Shaping a nanobody against an anti-sigma factor antagonist

A lysine projecting from a helix, with two phenylalanines close by, marked the site studied on the anti-sigma factor antagonist of Alteromonas sediminis. Lysine offers a partner both a hydrocarbon stem to lie against and a charged tip that donates hydrogen bonds. All structures and binding effects described here were computed, and only experiments could confirm them.

The target sequence was: MIMHIVHQQKNDGYLTVKVSGEMDSSRCAKVQPTIETIIQNGAQATVELDMSRVTFLDSSGVGLIVFMFKRLKATGGDLKLHSVNGQPRELIELLRIDKAMDVSWTHKETHRLAS

The starting nanobody was: QVQLAESGGGLVQPGGSLRLSCSASGGLFGMYIMGWYRQAPGKQRELVASIINVDDSFTNYADSVKGRFTISRDNVEKRVYLEMNNLKPEDTAVYYCNALQGSRNYWGQGTQVTVSS

Residues are numbered sequentially along each chain, without an antibody numbering scheme, and belong to the nanobody unless assigned to the target.

At the start, CDR2 lay along the helix bearing that lysine, target Lys70, which was hydrogen-bonded to the backbones of Val54 and Ser57. Val54 also covered target Gly63, Val66 and Phe67, while Phe58 met target Val66, Phe69, Lys70 and Ala100. In CDR3, Leu100 and Gly102 engaged target Ser59, as did Ile33 of CDR1. The framework rested against target Leu94, Leu95 and Arg96. Each candidate was made from the current lead, the best design up to that point, and compared with it.

The first candidate had isoleucine in place of Met31 and methionine in place of Ile52, and it was a poorer predicted binder. Both original residues had only grazed the target. Ile31, in CDR1, gained a backbone hydrogen bond to target Ser59 and contact with target Ser60 and Gly63, while Met52, in CDR2, settled on target Val66. However, Ile33, Leu47 and Val54 each lost some packing, suggesting that the gains disturbed the existing fit. The starting design was kept.

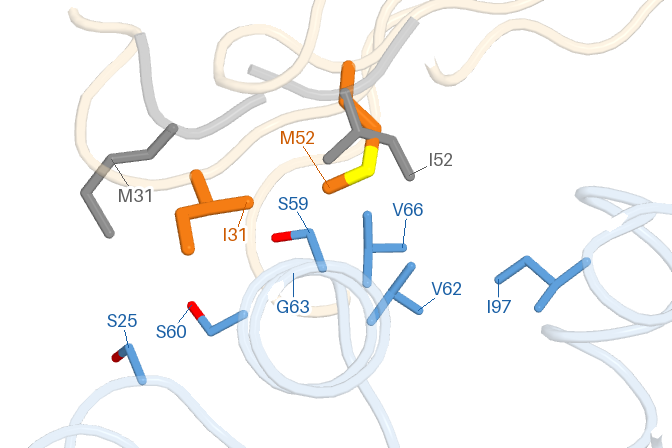
Isoleucine in place of Met31 and methionine in place of Ile52 near target Ser59, Ser60 and Val66, with old side chains gray, new ones orange and target residues blue. Dashes in these pictures mark polar contacts in a single prediction; the text goes by what most predictions agree on, which may be fewer bonds.

With glutamate in place of Asp55 and histidine in place of Asn105, the nanobody was predicted to bind more tightly. Asp55 had formed a salt bridge with target Arg71, whereas Glu55 lay against target Phe67 and Lys70. Its extra methylene may have suited the aromatic ring and lysine stem. In CDR3, His105 brushed target Leu94, where asparagine had made no lasting contact. Either mutation could have contributed, and both were carried forward in the current lead.

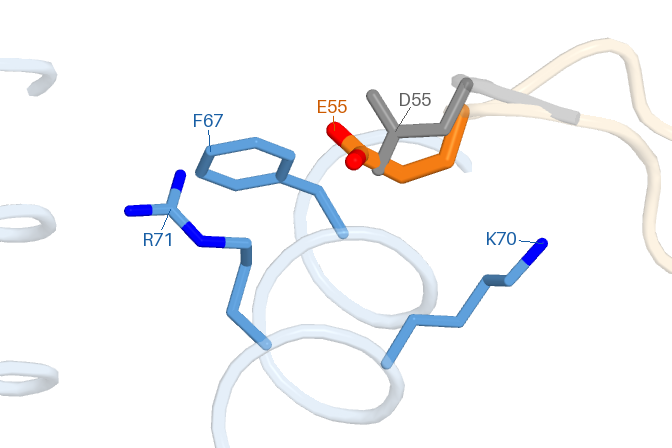
Glutamate in place of Asp55, with target Phe67, Lys70 and Arg71.

Glutamate in place of Ser50, together with glycine in place of Leu100, was predicted to destabilize the complex severely. Ser50 of CDR2 had lightly touched target Leu95, and Leu100 had rested on target Ser59. The candidate could not be placed reliably on the target, so its contacts were unknown. Losing the leucine side chain and bringing a long, charged one toward a nonpolar residue were both plausible causes.

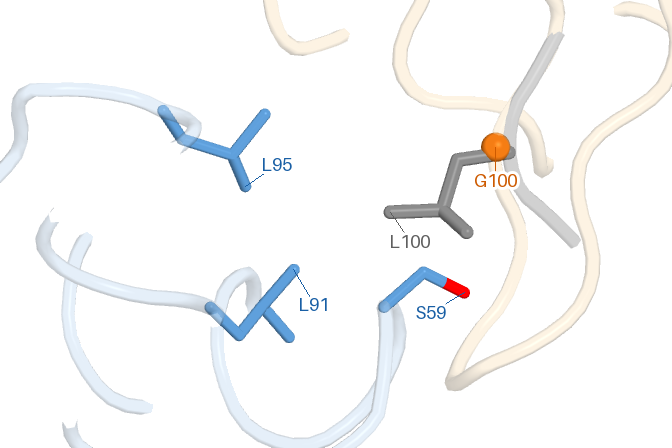
Glycine in place of Leu100, overlaid on the earlier design's pose, with target Ser59, Leu91 and Leu95.

Aspartate in place of Ser57 and threonine in place of Arg104 left predicted binding about the same, and neither was kept. Asp57 preserved the hydrogen bond to target Lys70, as was reasonable for a bond made through the backbone. Position 104 in CDR3 had no persistent contact before or after. Packing against target Lys70 passed from Glu55 to Phe58.

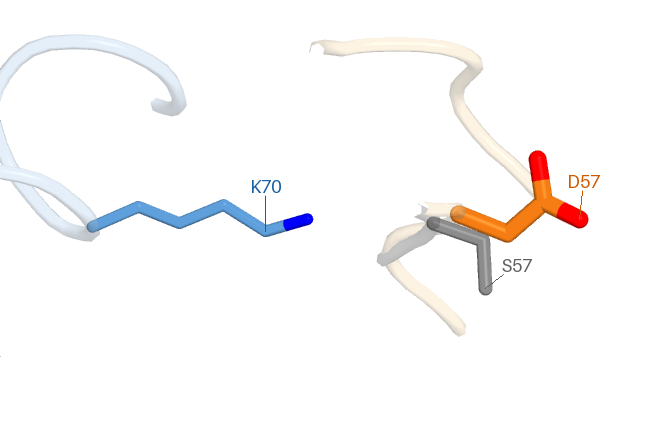
Aspartate in place of Ser57, beside target Lys70.

The next candidate carried leucine in place of Ser50 and asparagine in place of Asp56, and was predicted to bind more weakly. Leu50 made fuller contact with target Leu95, and framework Asn60 gained hydrogen bonds to the target backbone nearby. Position 56 still only skimmed target Lys70. Yet Ile33 came away from target Leu95, and target Lys70 lost its hydrogen bond to Val54 and its packing with Glu55. The bulkier leucine may have displaced useful contacts.

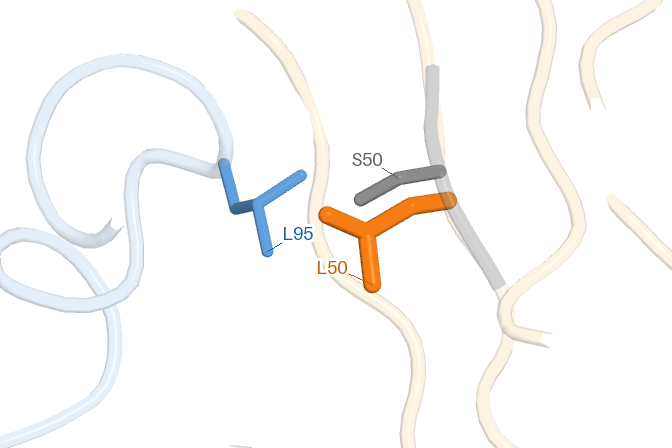
Leucine in place of Ser50, beside target Leu95.

Putting isoleucine in place of both Leu100 and Gly102 gave a far poorer predicted binder. In the current lead, Leu100 leaned on target Ser59 while Gly102 hydrogen-bonded to it, backbone to backbone. No dependable arrangement emerged for the candidate. Glycine permits close approach and unusual backbone angles, so a branched side chain there might have prevented the pairing, although the change at position 100 could also have mattered.

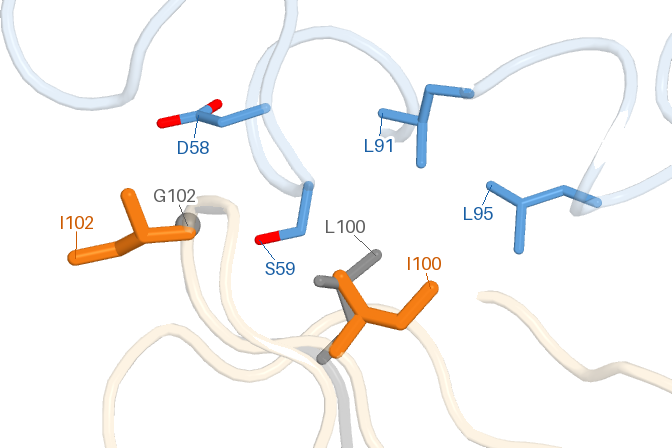
Isoleucine in place of Leu100 and Gly102, with target Asp58, Ser59, Leu91 and Leu95.

A candidate with valine in place of Phe58 and tyrosine in place of Ser103 was predicted to bind much more weakly. The Phe58 ring had spanned a nonpolar patch of target Val66, Phe69, Ile97 and Ala100, and Ser103 of CDR3 had sat against target Phe56. The new binding geometry was uncertain. Valine was probably too short to cover the patch, and tyrosine may have crowded a space that suited serine.

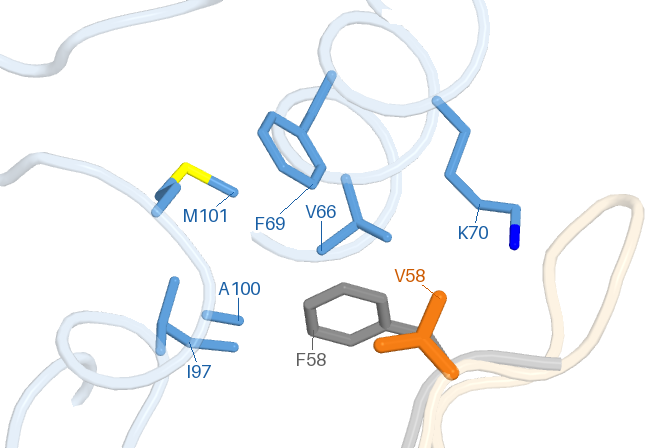
Valine in place of Phe58, with target Val66, Phe69, Ile97 and Ala100.

Threonine in place of Gly102 and tryptophan in place of Ser103 were together predicted to destabilize the complex greatly. The small original residues had supplied hydrogen bonding to target Ser59 and contact with target Phe56, and their replacements yielded no trustworthy model of the complex. Along with the earlier mutations at these positions, this suggested that the CDR3 turn had little room for larger side chains.

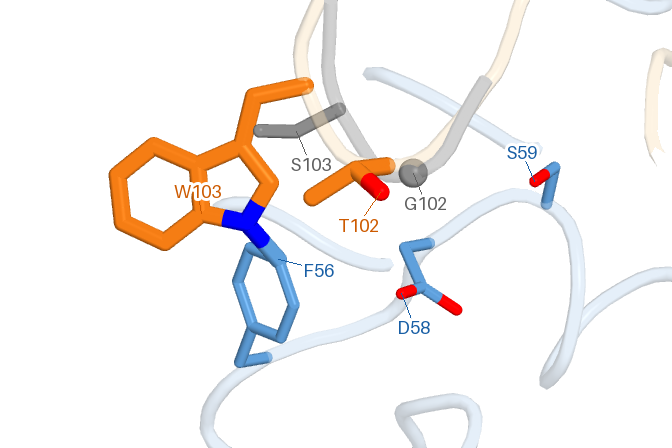
Threonine in place of Gly102 and tryptophan in place of Ser103, with target Phe56, Asp58 and Ser59.

Threonine in place of Val54, combined with aspartate in place of Glu55, made a much poorer predicted binder. Neither position kept a stable contact with the target helix that carried Gly63, Val66, Phe67 and Lys70. Threonine resembles valine in shape but exchanges a methyl for a hydroxyl, which is costly to bury against nonpolar atoms. Since the starting design had accommodated Asp55, threonine was the likelier source of so large a loss.

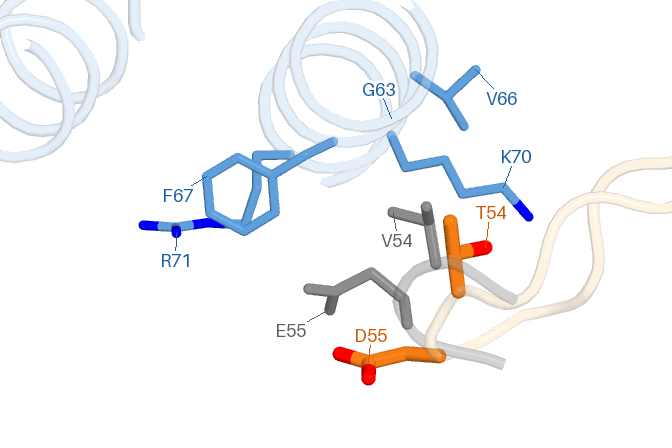
Threonine in place of Val54 and aspartate in place of Glu55, with target Val66, Phe67, Lys70 and Arg71.

With glycine in place of Glu55 and asparagine in place of His105, the nanobody was predicted to bind more weakly. Gly55 retained only a glancing contact with target Lys70 and none with target Phe67, while position 105 lost its light touch on target Leu94. This agreed with a useful role for the glutamate side chain, but the two positions had again changed together.

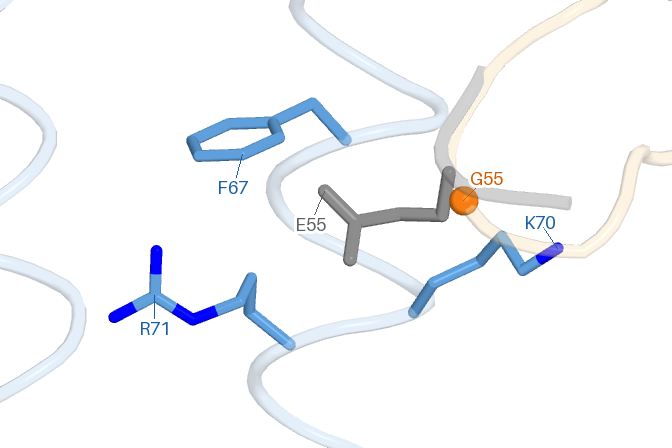
Glycine in place of Glu55, with target Phe67, Lys70 and Arg71.

Histidine in place of Tyr32, paired with aspartate in place of Ser57, had essentially no effect on predicted binding, and the current lead stood. Neither residue at CDR1 position 32 engaged the target steadily, and Asp57 again kept the backbone hydrogen bond to target Lys70. Glu55 gained a salt bridge with target Arg71 while yielding its packing on target Lys70 to Phe58, apparently an even exchange.

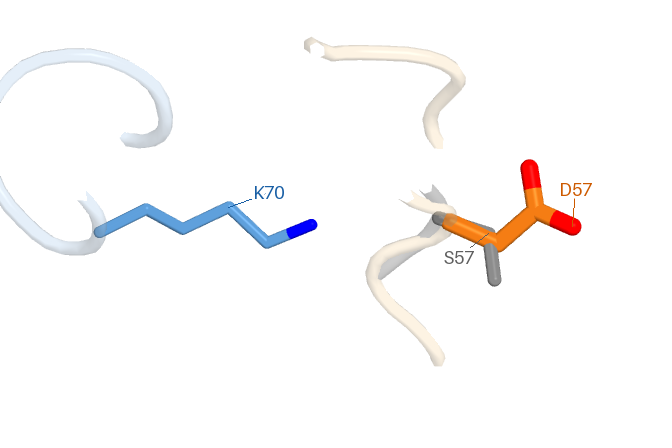
Aspartate in place of Ser57, shown with target Lys70.

Leucine in place of Val54 and tryptophan in place of Leu100 produced a far poorer predicted binder. Val54 had fitted against the target helix at Gly63, and Leu100 against target Ser59, but the candidate found no convincing position. Both mutations added hydrophobic bulk, so the result suggested that size and shape mattered at one or both sites, beyond nonpolar character alone.

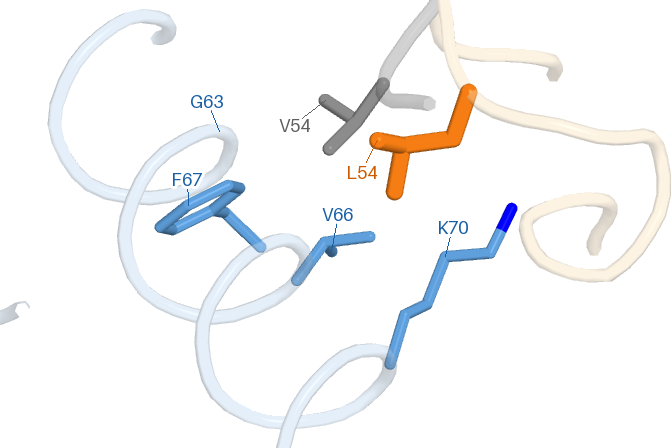
Leucine in place of Val54, overlaid on the earlier design's pose, with target Gly63, Val66, Phe67 and Lys70.

Glycine in place of Asp56 and valine in place of Gln101 were predicted to stabilize the complex. Their own contacts did not explain why: position 56 still grazed target Lys70, and position 101 in CDR3 still grazed target Ser59. Neighbouring Glu55, however, gained a backbone hydrogen bond to target Lys70. Glycine may have let CDR2 turn more favourably around the lysine, though valine could have contributed too. This candidate became the current lead.

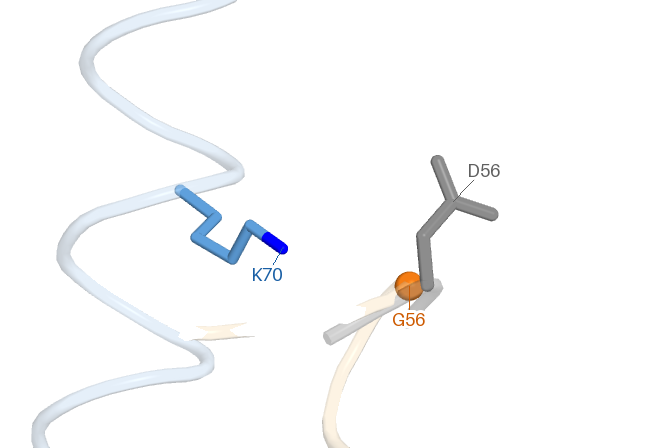
Glycine in place of Asp56, beside target Lys70.

The candidate bearing asparagine in place of Val54 and isoleucine in place of Phe58 was predicted to bind far more weakly. The original pair had shared target Val66 and covered the nonpolar surface on either side of it. No reliable complex was obtained, but a polar amide and a smaller, branched side chain were presumably poor substitutes on that surface.

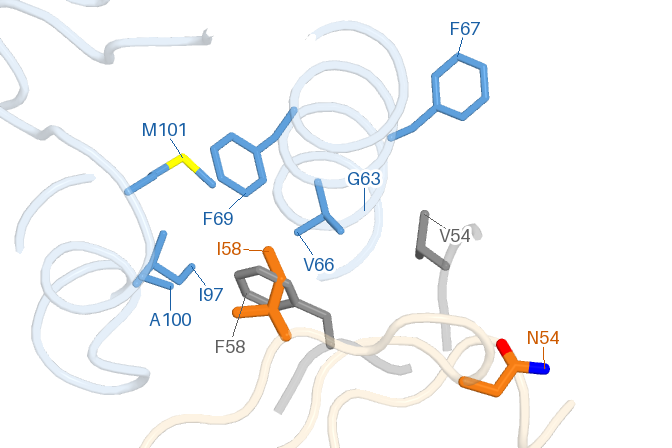
Asparagine in place of Val54 and isoleucine in place of Phe58, with target Gly63, Val66, Phe67, Phe69 and Ile97.

Glutamine in place of Val54, along with serine in place of Gly56, was predicted to destabilize the complex sharply. Gln54 held none of valine's contacts, and Ser56 remained at the fringe of target Lys70. The backbones of Glu55 and Ser57 lost their bonds to that lysine, and Leu47 left target Leu95. New packing by Ile52 on target Val62 and Val66 did not compensate. Valine thus appeared to help position the surrounding loop.

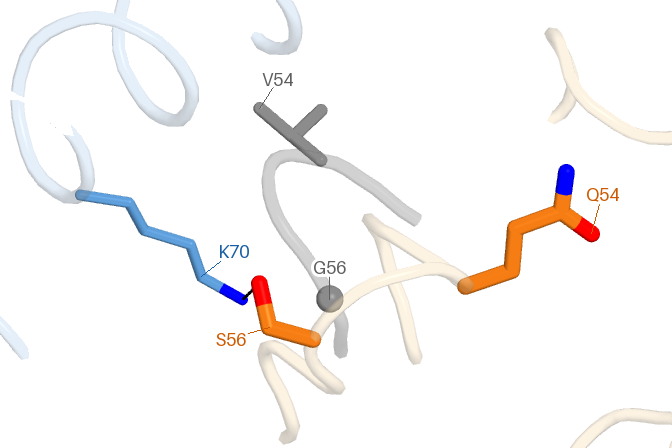
Glutamine in place of Val54 and serine in place of Gly56 near target Lys70, with the old nanobody overlaid on the new pose.

Serine in place of Phe29 and aspartate in place of Ser50 gave a better predicted binder. Asp50 pressed against target Leu95, which serine had only brushed. Position 29 made no sustained contact in either form, but nearby Met31 gained a backbone hydrogen bond to target Ser59 and packing on target Ser59 and Ser60, hinting that CDR1 had resettled. Aspartate is an unusual partner for leucine, so any benefit from it may have reflected size more than charge. Both mutations entered the current lead.

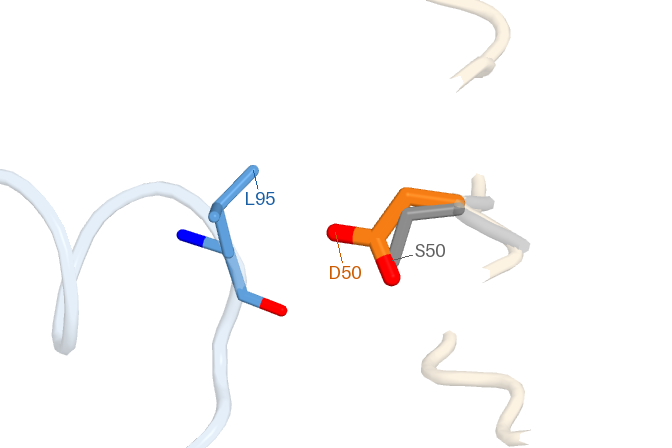
Aspartate in place of Ser50, beside target Leu95.

With glycine in place of Asp50 and leucine in place of Gly56, the nanobody was predicted to bind much more weakly. Gly50 no longer reached target Leu95. Leu56 lay against target Lys70, but Val54 and Glu55 lost their backbone hydrogen bonds to the lysine, and Glu55 lost its packing there too. The leucine may have intruded on this polar arrangement while glycine left a gap at position 50.

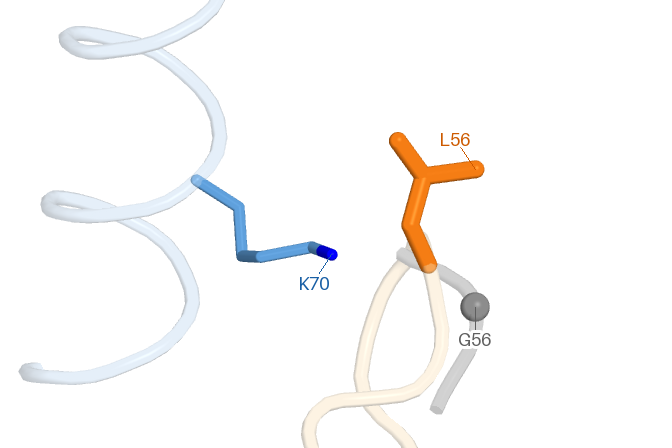
Leucine in place of Gly56, beside target Lys70.

The best design overall therefore carried Ser29, Asp50, Glu55, Gly56, Val101 and His105. It was a far better predicted binder than the starting nanobody, and its interface was modelled with confidence.

Its sequence was: QVQLAESGGGLVQPGGSLRLSCSASGGLSGMYIMGWYRQAPGKQRELVADIINVEGSFTNYADSVKGRFTISRDNVEKRVYLEMNNLKPEDTAVYYCNALVGSRHYWGQGTQVTVSS

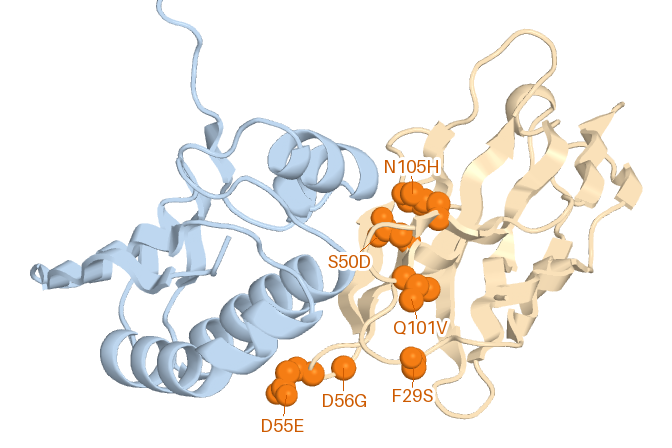
The whole final complex, with the target pale blue, the nanobody pale orange and side chains that differ from the start as orange spheres.

The predictions favoured a nonpolar core in CDR2, with compact Val54 against target Gly63, Val66 and Phe67, and aromatic Phe58 across target Val66, Phe69 and Ala100. Around target Lys70 they favoured backbone hydrogen bonds from positions 54, 55 and 57, with glutamate at 55, which also paired with target Arg71, glycine at 56, and either serine or aspartate at 57. Target Ser59 was best served by Met31, Ile33, Leu100 and the backbone of Gly102, with small Ser103 beside target Phe56. Modestly sized Asp50 joined the framework residues covering target Leu94, Leu95 and Arg96.

Because mutations came in pairs, preferences at single positions remained inferences. Within that limit, the predictions argued against polar or larger residues at 54, smaller ones at 58, replacement of Leu100, added bulk at 102 and 103, and glycine, leucine or glutamate at 50. They also disfavoured new packing that came at the expense of the backbone hydrogen bonds to target Lys70.